# A nanobody against a Methylococcaceae carboxypeptidase regulatory-like domain-containing protein

Target sequence: MKRIHLAVIFSAIFVAYPAFAEQTSITPQTQGDVTFVSGGIGINELSQMRALQSDYNLSLLFSVSGTGEYLSDVKVVIKDSNNTICLETVANGPMLFIKLKPGRYSFQVENGGSTRTGKVTVAGNKLSKLSFSLPE

Starting nanobody: QVQLVESGGGLVQAGGSLRLSCAASGSLPGTLAMGWYRQAPGKQRELVAAILSNGRLEYADSVKGRFTISRDNAKNTVYLQMNSLKPGDTAVYYCNLLQLVDGEFVDYWGQGTQVTVSS

Structure prediction before any mutation:
Amino acid sequence: MKRIHLAVIFSAIFVAYPAFAEQTSITPQTQGDVTFVSGGIGINELSQMRALQSDYNLSLLFSVSGTGEYLSDVKVVIKDSNNTICLETVANGPMLFIKLKPGRYSFQVENGGSTRTGKVTVAGNKLSKLSFSLPE
Amino acid sequence: QVQLVESGGGLVQAGGSLRLSCAASGSLPGTLAMGWYRQAPGKQRELVAAILSNGRLEYADSVKGRFTISRDNAKNTVYLQMNSLKPGDTAVYYCNLLQLVDGEFVDYWGQGTQVTVSS
């Protein structure tokens, strides 16, 4: 069997693309003194989260236990060292980027009745990272 | 590090079909998405199709209903089945893998495979 491998010299034809009217956009939000953004559902959101990451000092990532698939709509509560809530939100995508004053923080995250906790010390000039695996 | 090896490009007449393959190897934990982009001469690289780690599939509007992305997890390989090809699909097709490792986003790209659709 011969497969003919043609090195084809062919000019690109101008193709009018349909309008790209329905790309989603993510928007940073503020709750009190805390700025945050969530996303990562789809390629466009991943690109936007990547572009925004340097504005934040804390990154949370949510995934399904066992499979490693990324989770959306995880409920998140963050408390400072005085046990005062500084952020209470639902992460729209699997990533939640947060800007916090340096300090110690505790986290409670929930998906479908399952809860995980964590602690982190946030430094002002270094990205802190936490990952949570939850059942779906 | 991740390496991507593409195959399956070539010349086909309009209305025909091709199947592209992209095999990923190396350190794959933290993969967020794999997919295909294309670039025609004089144009920007554009997303064609992607499969995200959560199983979500995305397609450019111009290829919906004609192209299908799929993944063989055992082989860490994604496929792009391209049916009903049009001259406007002529481009270099690049496999992409987007990874998040230790809080950092990293792209990996294949070398590209030419797809040429003659009228």

The nanobody initially covers a helical stretch of the target bearing Ile43, Leu46, Arg50 and Gln53, along with nearby strand residues Met95 and Phe97 and loop residue Tyr70. Numbering runs sequentially along each chain, without an antibody scheme. All structures and outcomes here are computed, not measured. Each design is compared with its parent, the best design so far.

## p.Leu52Phe

The p.Leu52Phe swap sharply weakens predicted binding. The CDR2 leucine rests against target Gly42 and Ile43. Phenylalanine is also hydrophobic, though larger and flatter, but no reliable pose emerges to show why it fares poorly in this setting.

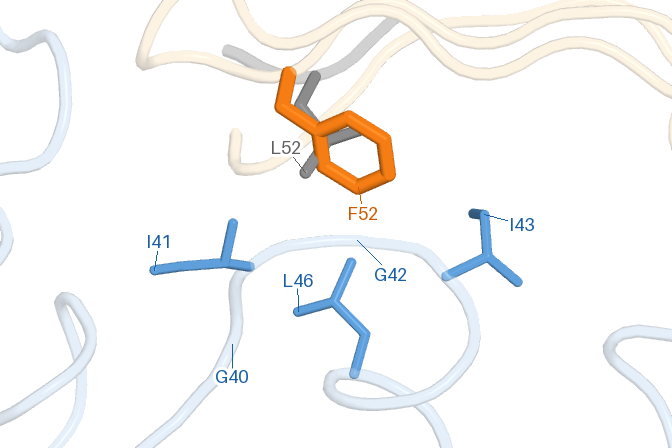
The p.Leu52Phe swap near target Gly42, Ile43 and Leu46, with the old side chain gray, the new one orange and target residues blue. Throughout, dashed lines are the polar contacts of just the one model drawn; only those that persist from model to model count as bonds in the text.

## p.Arg56Ala/p.Asp102Glu/p.Val106Trp

With p.Arg56Ala/p.Asp102Glu/p.Val106Trp in place, predicted binding falls steeply. In the parent, CDR2 Arg56 lies against target Ile41. In CDR3, Asp102 makes a backbone hydrogen bond with target Lys129, and Val106 grazes target Arg50. The variant's placement is uncertain, and no single swap can be blamed.

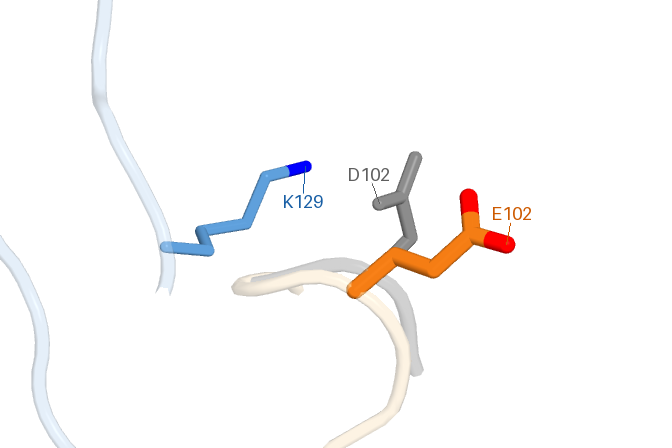
The p.Asp102Glu swap beside target Lys129.

## p.Leu32Gly/p.Glu58Arg/p.Asp102Ser

Should the binder carry p.Leu32Gly/p.Glu58Arg/p.Asp102Ser, its affinity is expected to drop greatly. No dependable pose remains. Glycine removes the CDR1 side chain touching target Leu46 and Tyr70, arginine replaces a CDR2 glutamate hydrogen-bonded to the target's Ile43 backbone, and serine removes a charge near target Lys129. Any of these could contribute.

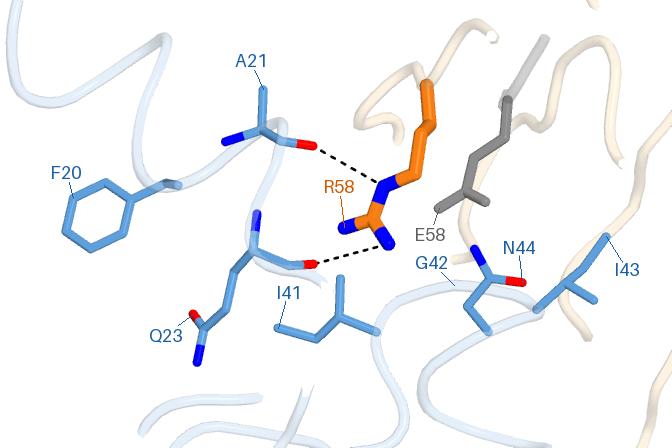
The p.Glu58Arg swap near target Gly42, Ile43 and Asn44.

## p.Leu52Phe/p.Asn54Arg/p.Leu100Tyr

For p.Leu52Phe/p.Asn54Arg/p.Leu100Tyr, predicted binding improves, and this design becomes the parent. In CDR3, Leu100 touches only target Leu61. Tyrosine keeps that contact, reaches target Met95 and Phe97, and hydrogen-bonds to target Gln53 and Ser59. A ring tipped with a hydroxyl suits this mix of oily and polar neighbors.

In CDR2, Asn54 only brushes target Tyr70, whereas arginine forms salt bridges with target Glu69 and Glu136. Phe52 adds target Leu46 to the leucine's contacts. Since that swap is unfavorable alone, its companions probably compensate for it or help accommodate it.

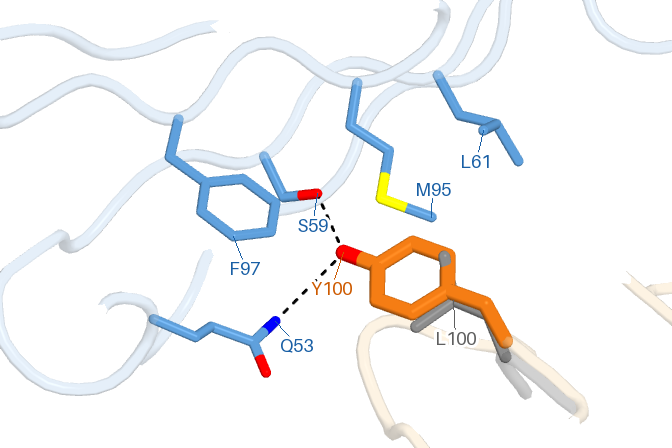
The p.Leu100Tyr swap among target Gln53, Ser59, Leu61, Met95 and Phe97.

## p.Phe52Ala/p.Arg54Gly

With p.Phe52Ala/p.Arg54Gly in place, modelled binding rises, and both swaps carry forward. Ala52 gives up the ring's packing and only skims target Ile41 and Gly42, while Gly54 loses the salt bridges.

Elsewhere, binder Glu58 gains a hydrogen bond to the target's Asn44 backbone, and binder Phe105 gains a backbone hydrogen bond with target Arg50. Binder Gly30, Leu47 and Tyr100 lose contacts with target Tyr70, Ile43 and Leu61, respectively. A trimmer CDR2 may let the nanobody settle differently, and the salt bridges appear dispensable.

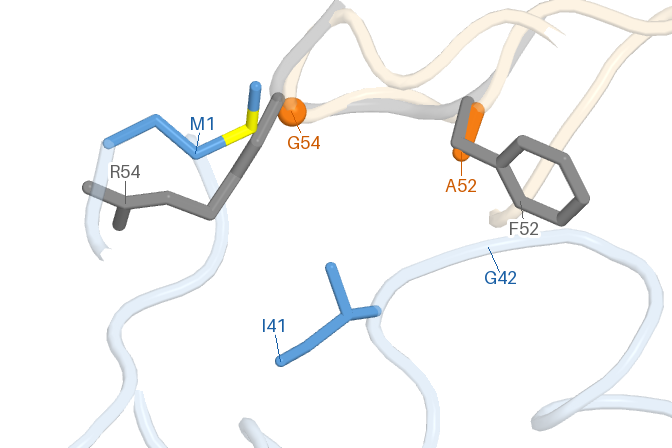
The p.Phe52Ala/p.Arg54Gly swaps near target Ile41 and Gly42, with the old binder laid onto the new pose.

## p.Ser53Ala

Should the binder carry p.Ser53Ala, its predicted affinity holds about steady, so the parent stays. Either residue at this CDR2 position leans on target Tyr70, suggesting that the serine hydroxyl contributes little.

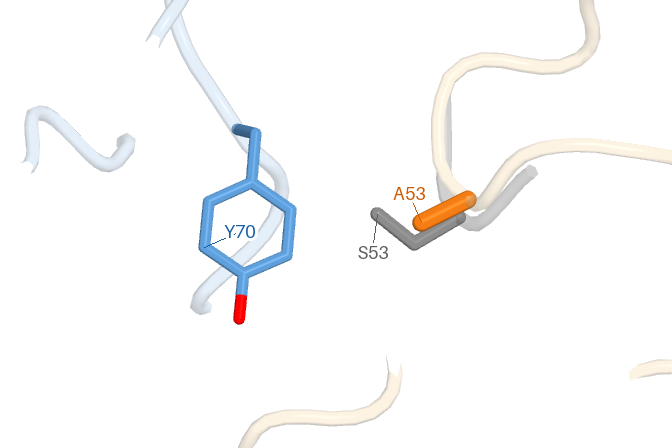
The p.Ser53Ala swap beside target Tyr70.

## p.Leu98Phe

The p.Leu98Phe swap weakens predicted binding. This CDR3 leucine sits against target Leu46. Phenylalanine keeps that contact and also reaches target Arg50, but binder Phe105 loses its backbone hydrogen bond with that arginine. The ring may crowd a space that leucine already fills well.

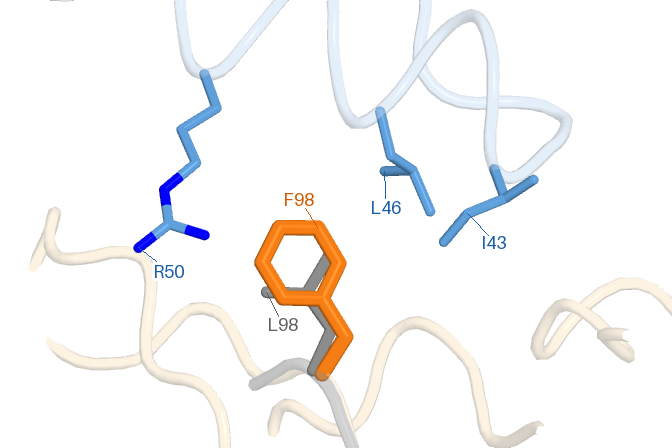
The p.Leu98Phe swap near target Ile43, Leu46 and Arg50.

## p.Leu98Ser/p.Tyr100Asn

With p.Leu98Ser/p.Tyr100Asn in place, computed binding falls sharply, and the pose becomes unreliable. Serine offers little hydrophobic surface to target Leu46. Asparagine can hydrogen-bond, but probably lacks tyrosine's reach to target Gln53 and Ser59 and its cover for target Met95.

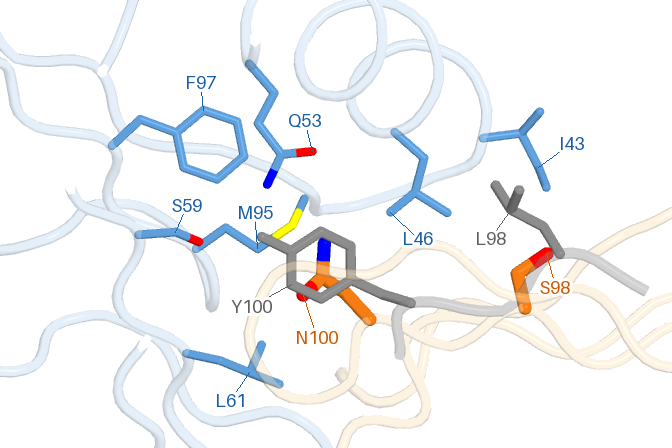
The p.Leu98Ser/p.Tyr100Asn swaps near target Leu46, Gln53, Ser59 and Met95.

## p.Leu98Gly/p.Tyr100Phe

Should the binder carry p.Leu98Gly/p.Tyr100Phe, a large loss of affinity is predicted, with no convincing pose. Phenylalanine keeps the ring but lacks the hydroxyl for bonding to target Gln53 and Ser59. Because glycine also removes the side chain facing target Leu46, the hydroxyl's own worth stays unknown.

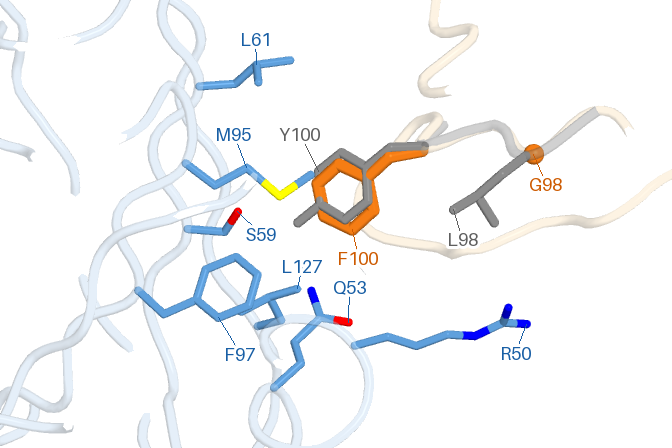
The p.Leu98Gly/p.Tyr100Phe swaps near target Arg50, Gln53, Ser59 and Met95, with the variant laid onto the parent's pose.

## p.Ser53Asn

For p.Ser53Asn, predicted binding is essentially unchanged, and serine is retained. Asparagine keeps the contact with target Tyr70, hydrogen-bonds to its backbone and touches target Glu69. The new bond may merely replace one made with water.

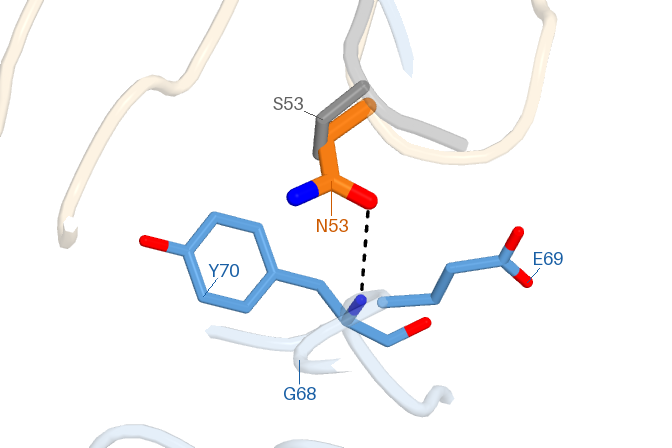
The p.Ser53Asn swap beside target Gly68, Glu69 and Tyr70.

## p.Ser53Asp/p.Glu58Lys/p.Asp107Asn

With p.Ser53Asp/p.Glu58Lys/p.Asp107Asn in place, predicted binding drops far below the parent's, and no trustworthy pose is found. Lysine cannot accept hydrogen bonds from the target's Ile43 and Asn44 backbone as glutamate can. Asparagine lacks the charge for the CDR3 salt bridge to target Arg50, and Asp53 may bring an acid near target Glu69. Their separate effects are unresolved.

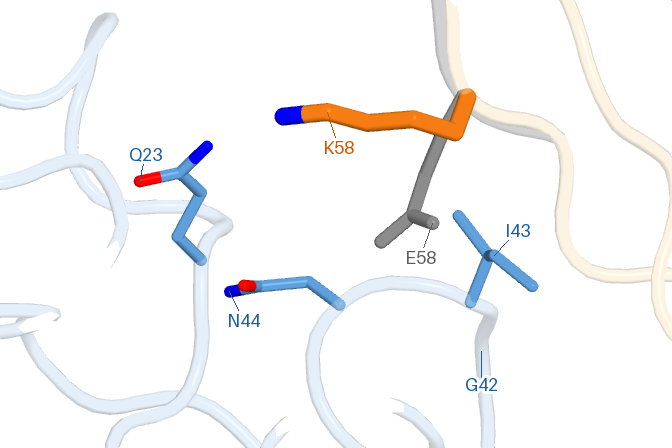
The p.Glu58Lys swap near target Gly42, Ile43 and Asn44, with the variant laid onto the parent's pose.

## p.Leu32Pro/p.Ala52His/p.Phe105Tyr

Should the binder carry p.Leu32Pro/p.Ala52His/p.Phe105Tyr, its affinity is expected to plunge. The variant has no well-defined placement. Proline may reshape CDR1 where leucine meets target Leu46, Tyr70 and Met95, and histidine returns bulk beside target Gly42. Tyrosine adds a hydroxyl to a CDR3 ring already surrounded by target Met49, Arg50, Gln53, Met95 and Phe97. Each is a possible cause.

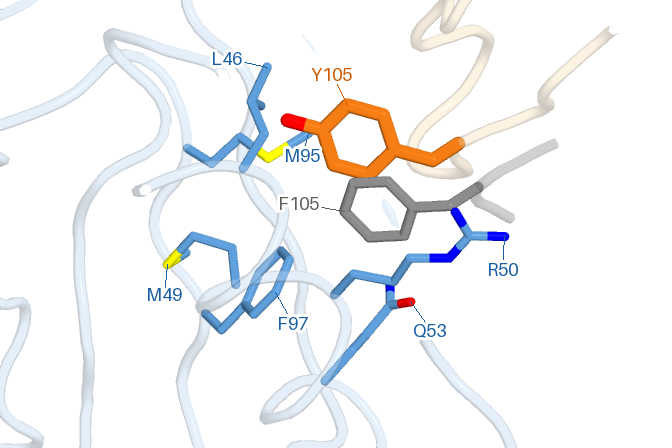
The p.Phe105Tyr swap among target Met49, Arg50, Gln53, Met95 and Phe97, with the variant laid onto the parent's pose.

## p.Ala33Val/p.Phe105Asp

The p.Ala33Val/p.Phe105Asp pair greatly weakens predicted binding and leaves the pose in doubt. Aspartate puts a small, charged group where phenylalanine covers target Met49, Met95 and Phe97, a likely penalty. Valine may also matter, since it enlarges a CDR1 residue that lightly touches target Ile43 and Leu46.

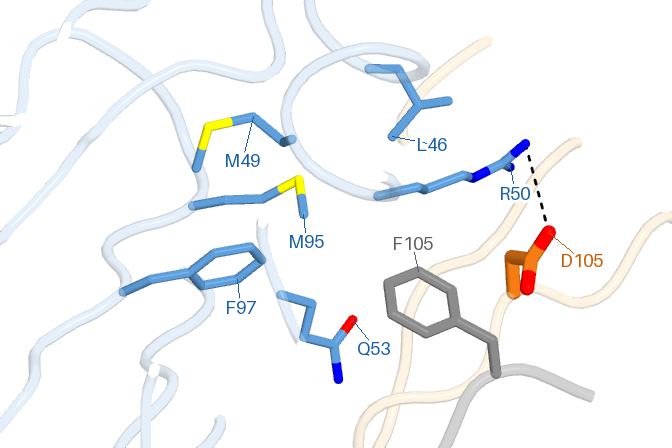
The p.Phe105Asp swap among target Met49, Arg50, Met95 and Phe97.

## p.Ala50Ser

With p.Ala50Ser in place, predicted binding rises, and the variant becomes the parent. Serine adds a hydroxyl at this CDR2 position, yet both residues simply rest on target Ile43. The contacts do not explain the gain.

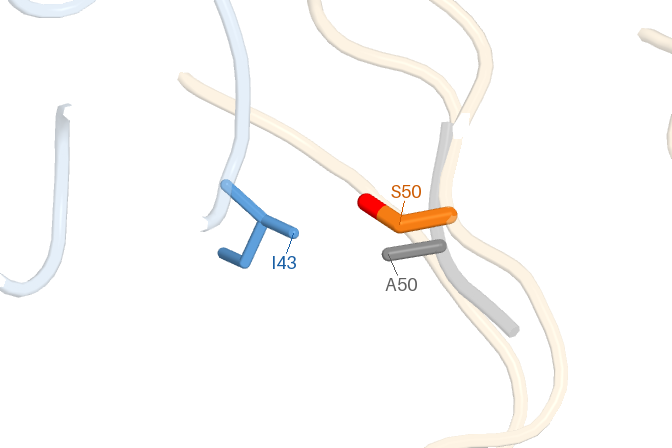
The p.Ala50Ser swap beside target Ile43.

## p.Gly30Arg/p.Leu98Gly

Should the binder carry p.Gly30Arg/p.Leu98Gly, its predicted affinity falls heavily. In CDR1, Arg30 makes a backbone hydrogen bond with target Tyr70, which glycine scarcely touches. However, Gly98 loses target Leu46, binder Phe105 loses its hydrogen bond with target Arg50, and binder Arg56 leaves target Gly42. Added packing on target Ile43 and Leu61 does not compensate. Removing Leu98 is the likelier cause, since every design that replaces it fares worse.

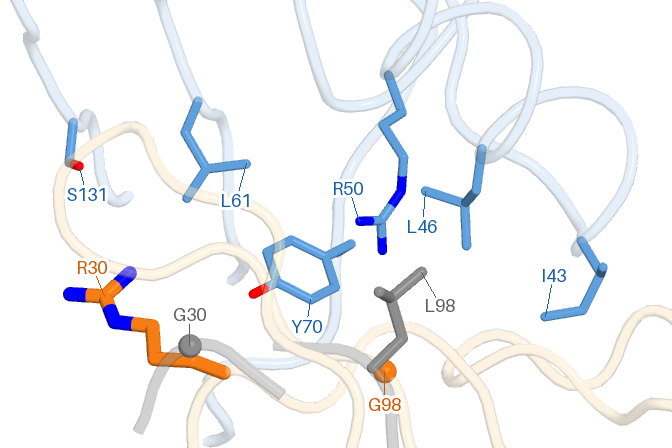
The p.Gly30Arg/p.Leu98Gly swaps near target Leu46, Arg50 and Tyr70.

## What the target wants

The best design carries p.Ala50Ser/p.Leu52Ala/p.Asn54Gly/p.Leu100Tyr relative to the start. It is predicted to bind far better, with a confidently modelled interface.

Final sequence: QVQLVESGGGLVQAGGSLRLSCAASGSLPGTLAMGWYRQAPGKQRELVASIASGGRLEYADSVKGRFTISRDNAKNTVYLQMNSLKPGDTAVYYCNLLQYVDGEFVDYWGQGTQVTVSS

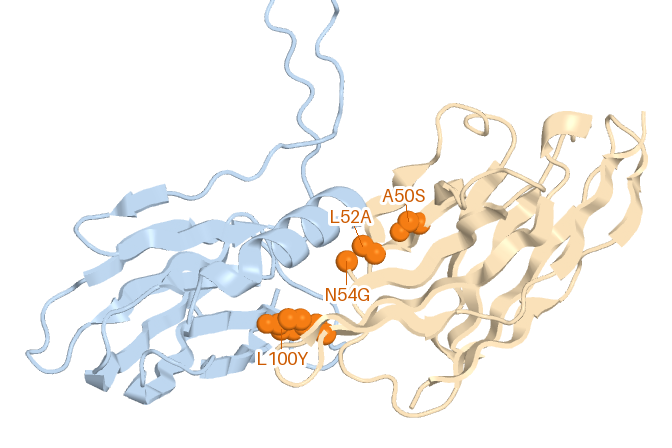
The final complex, with the target pale blue, the binder pale orange and side chains that differ from the start as orange spheres.

The predictions favor a hydrophobic core made of binder Leu32 and Leu98 against target Leu46, and binder Phe105 against target Met49, Met95 and Phe97. Beside it, they favor binder Tyr100, whose ring meets target Met95 and whose hydroxyl reaches target Gln53 and Ser59. They also support keeping binder Glu58 at the target's Asn44 backbone, and binder Asp102 and Asp107 opposite target Lys129 and Arg50. Of these positions, only 98 is tested alone.

In CDR2, the predictions prefer small residues: serine at 50, and alanine at 52 together with glycine at 54. Position 53 tolerates serine, alanine or asparagine. The changes to avoid are enlarging or shrinking Leu98 and, less certainly, removing the rings at 100 and 105, reversing the charge at 58 or adding bulk at 52.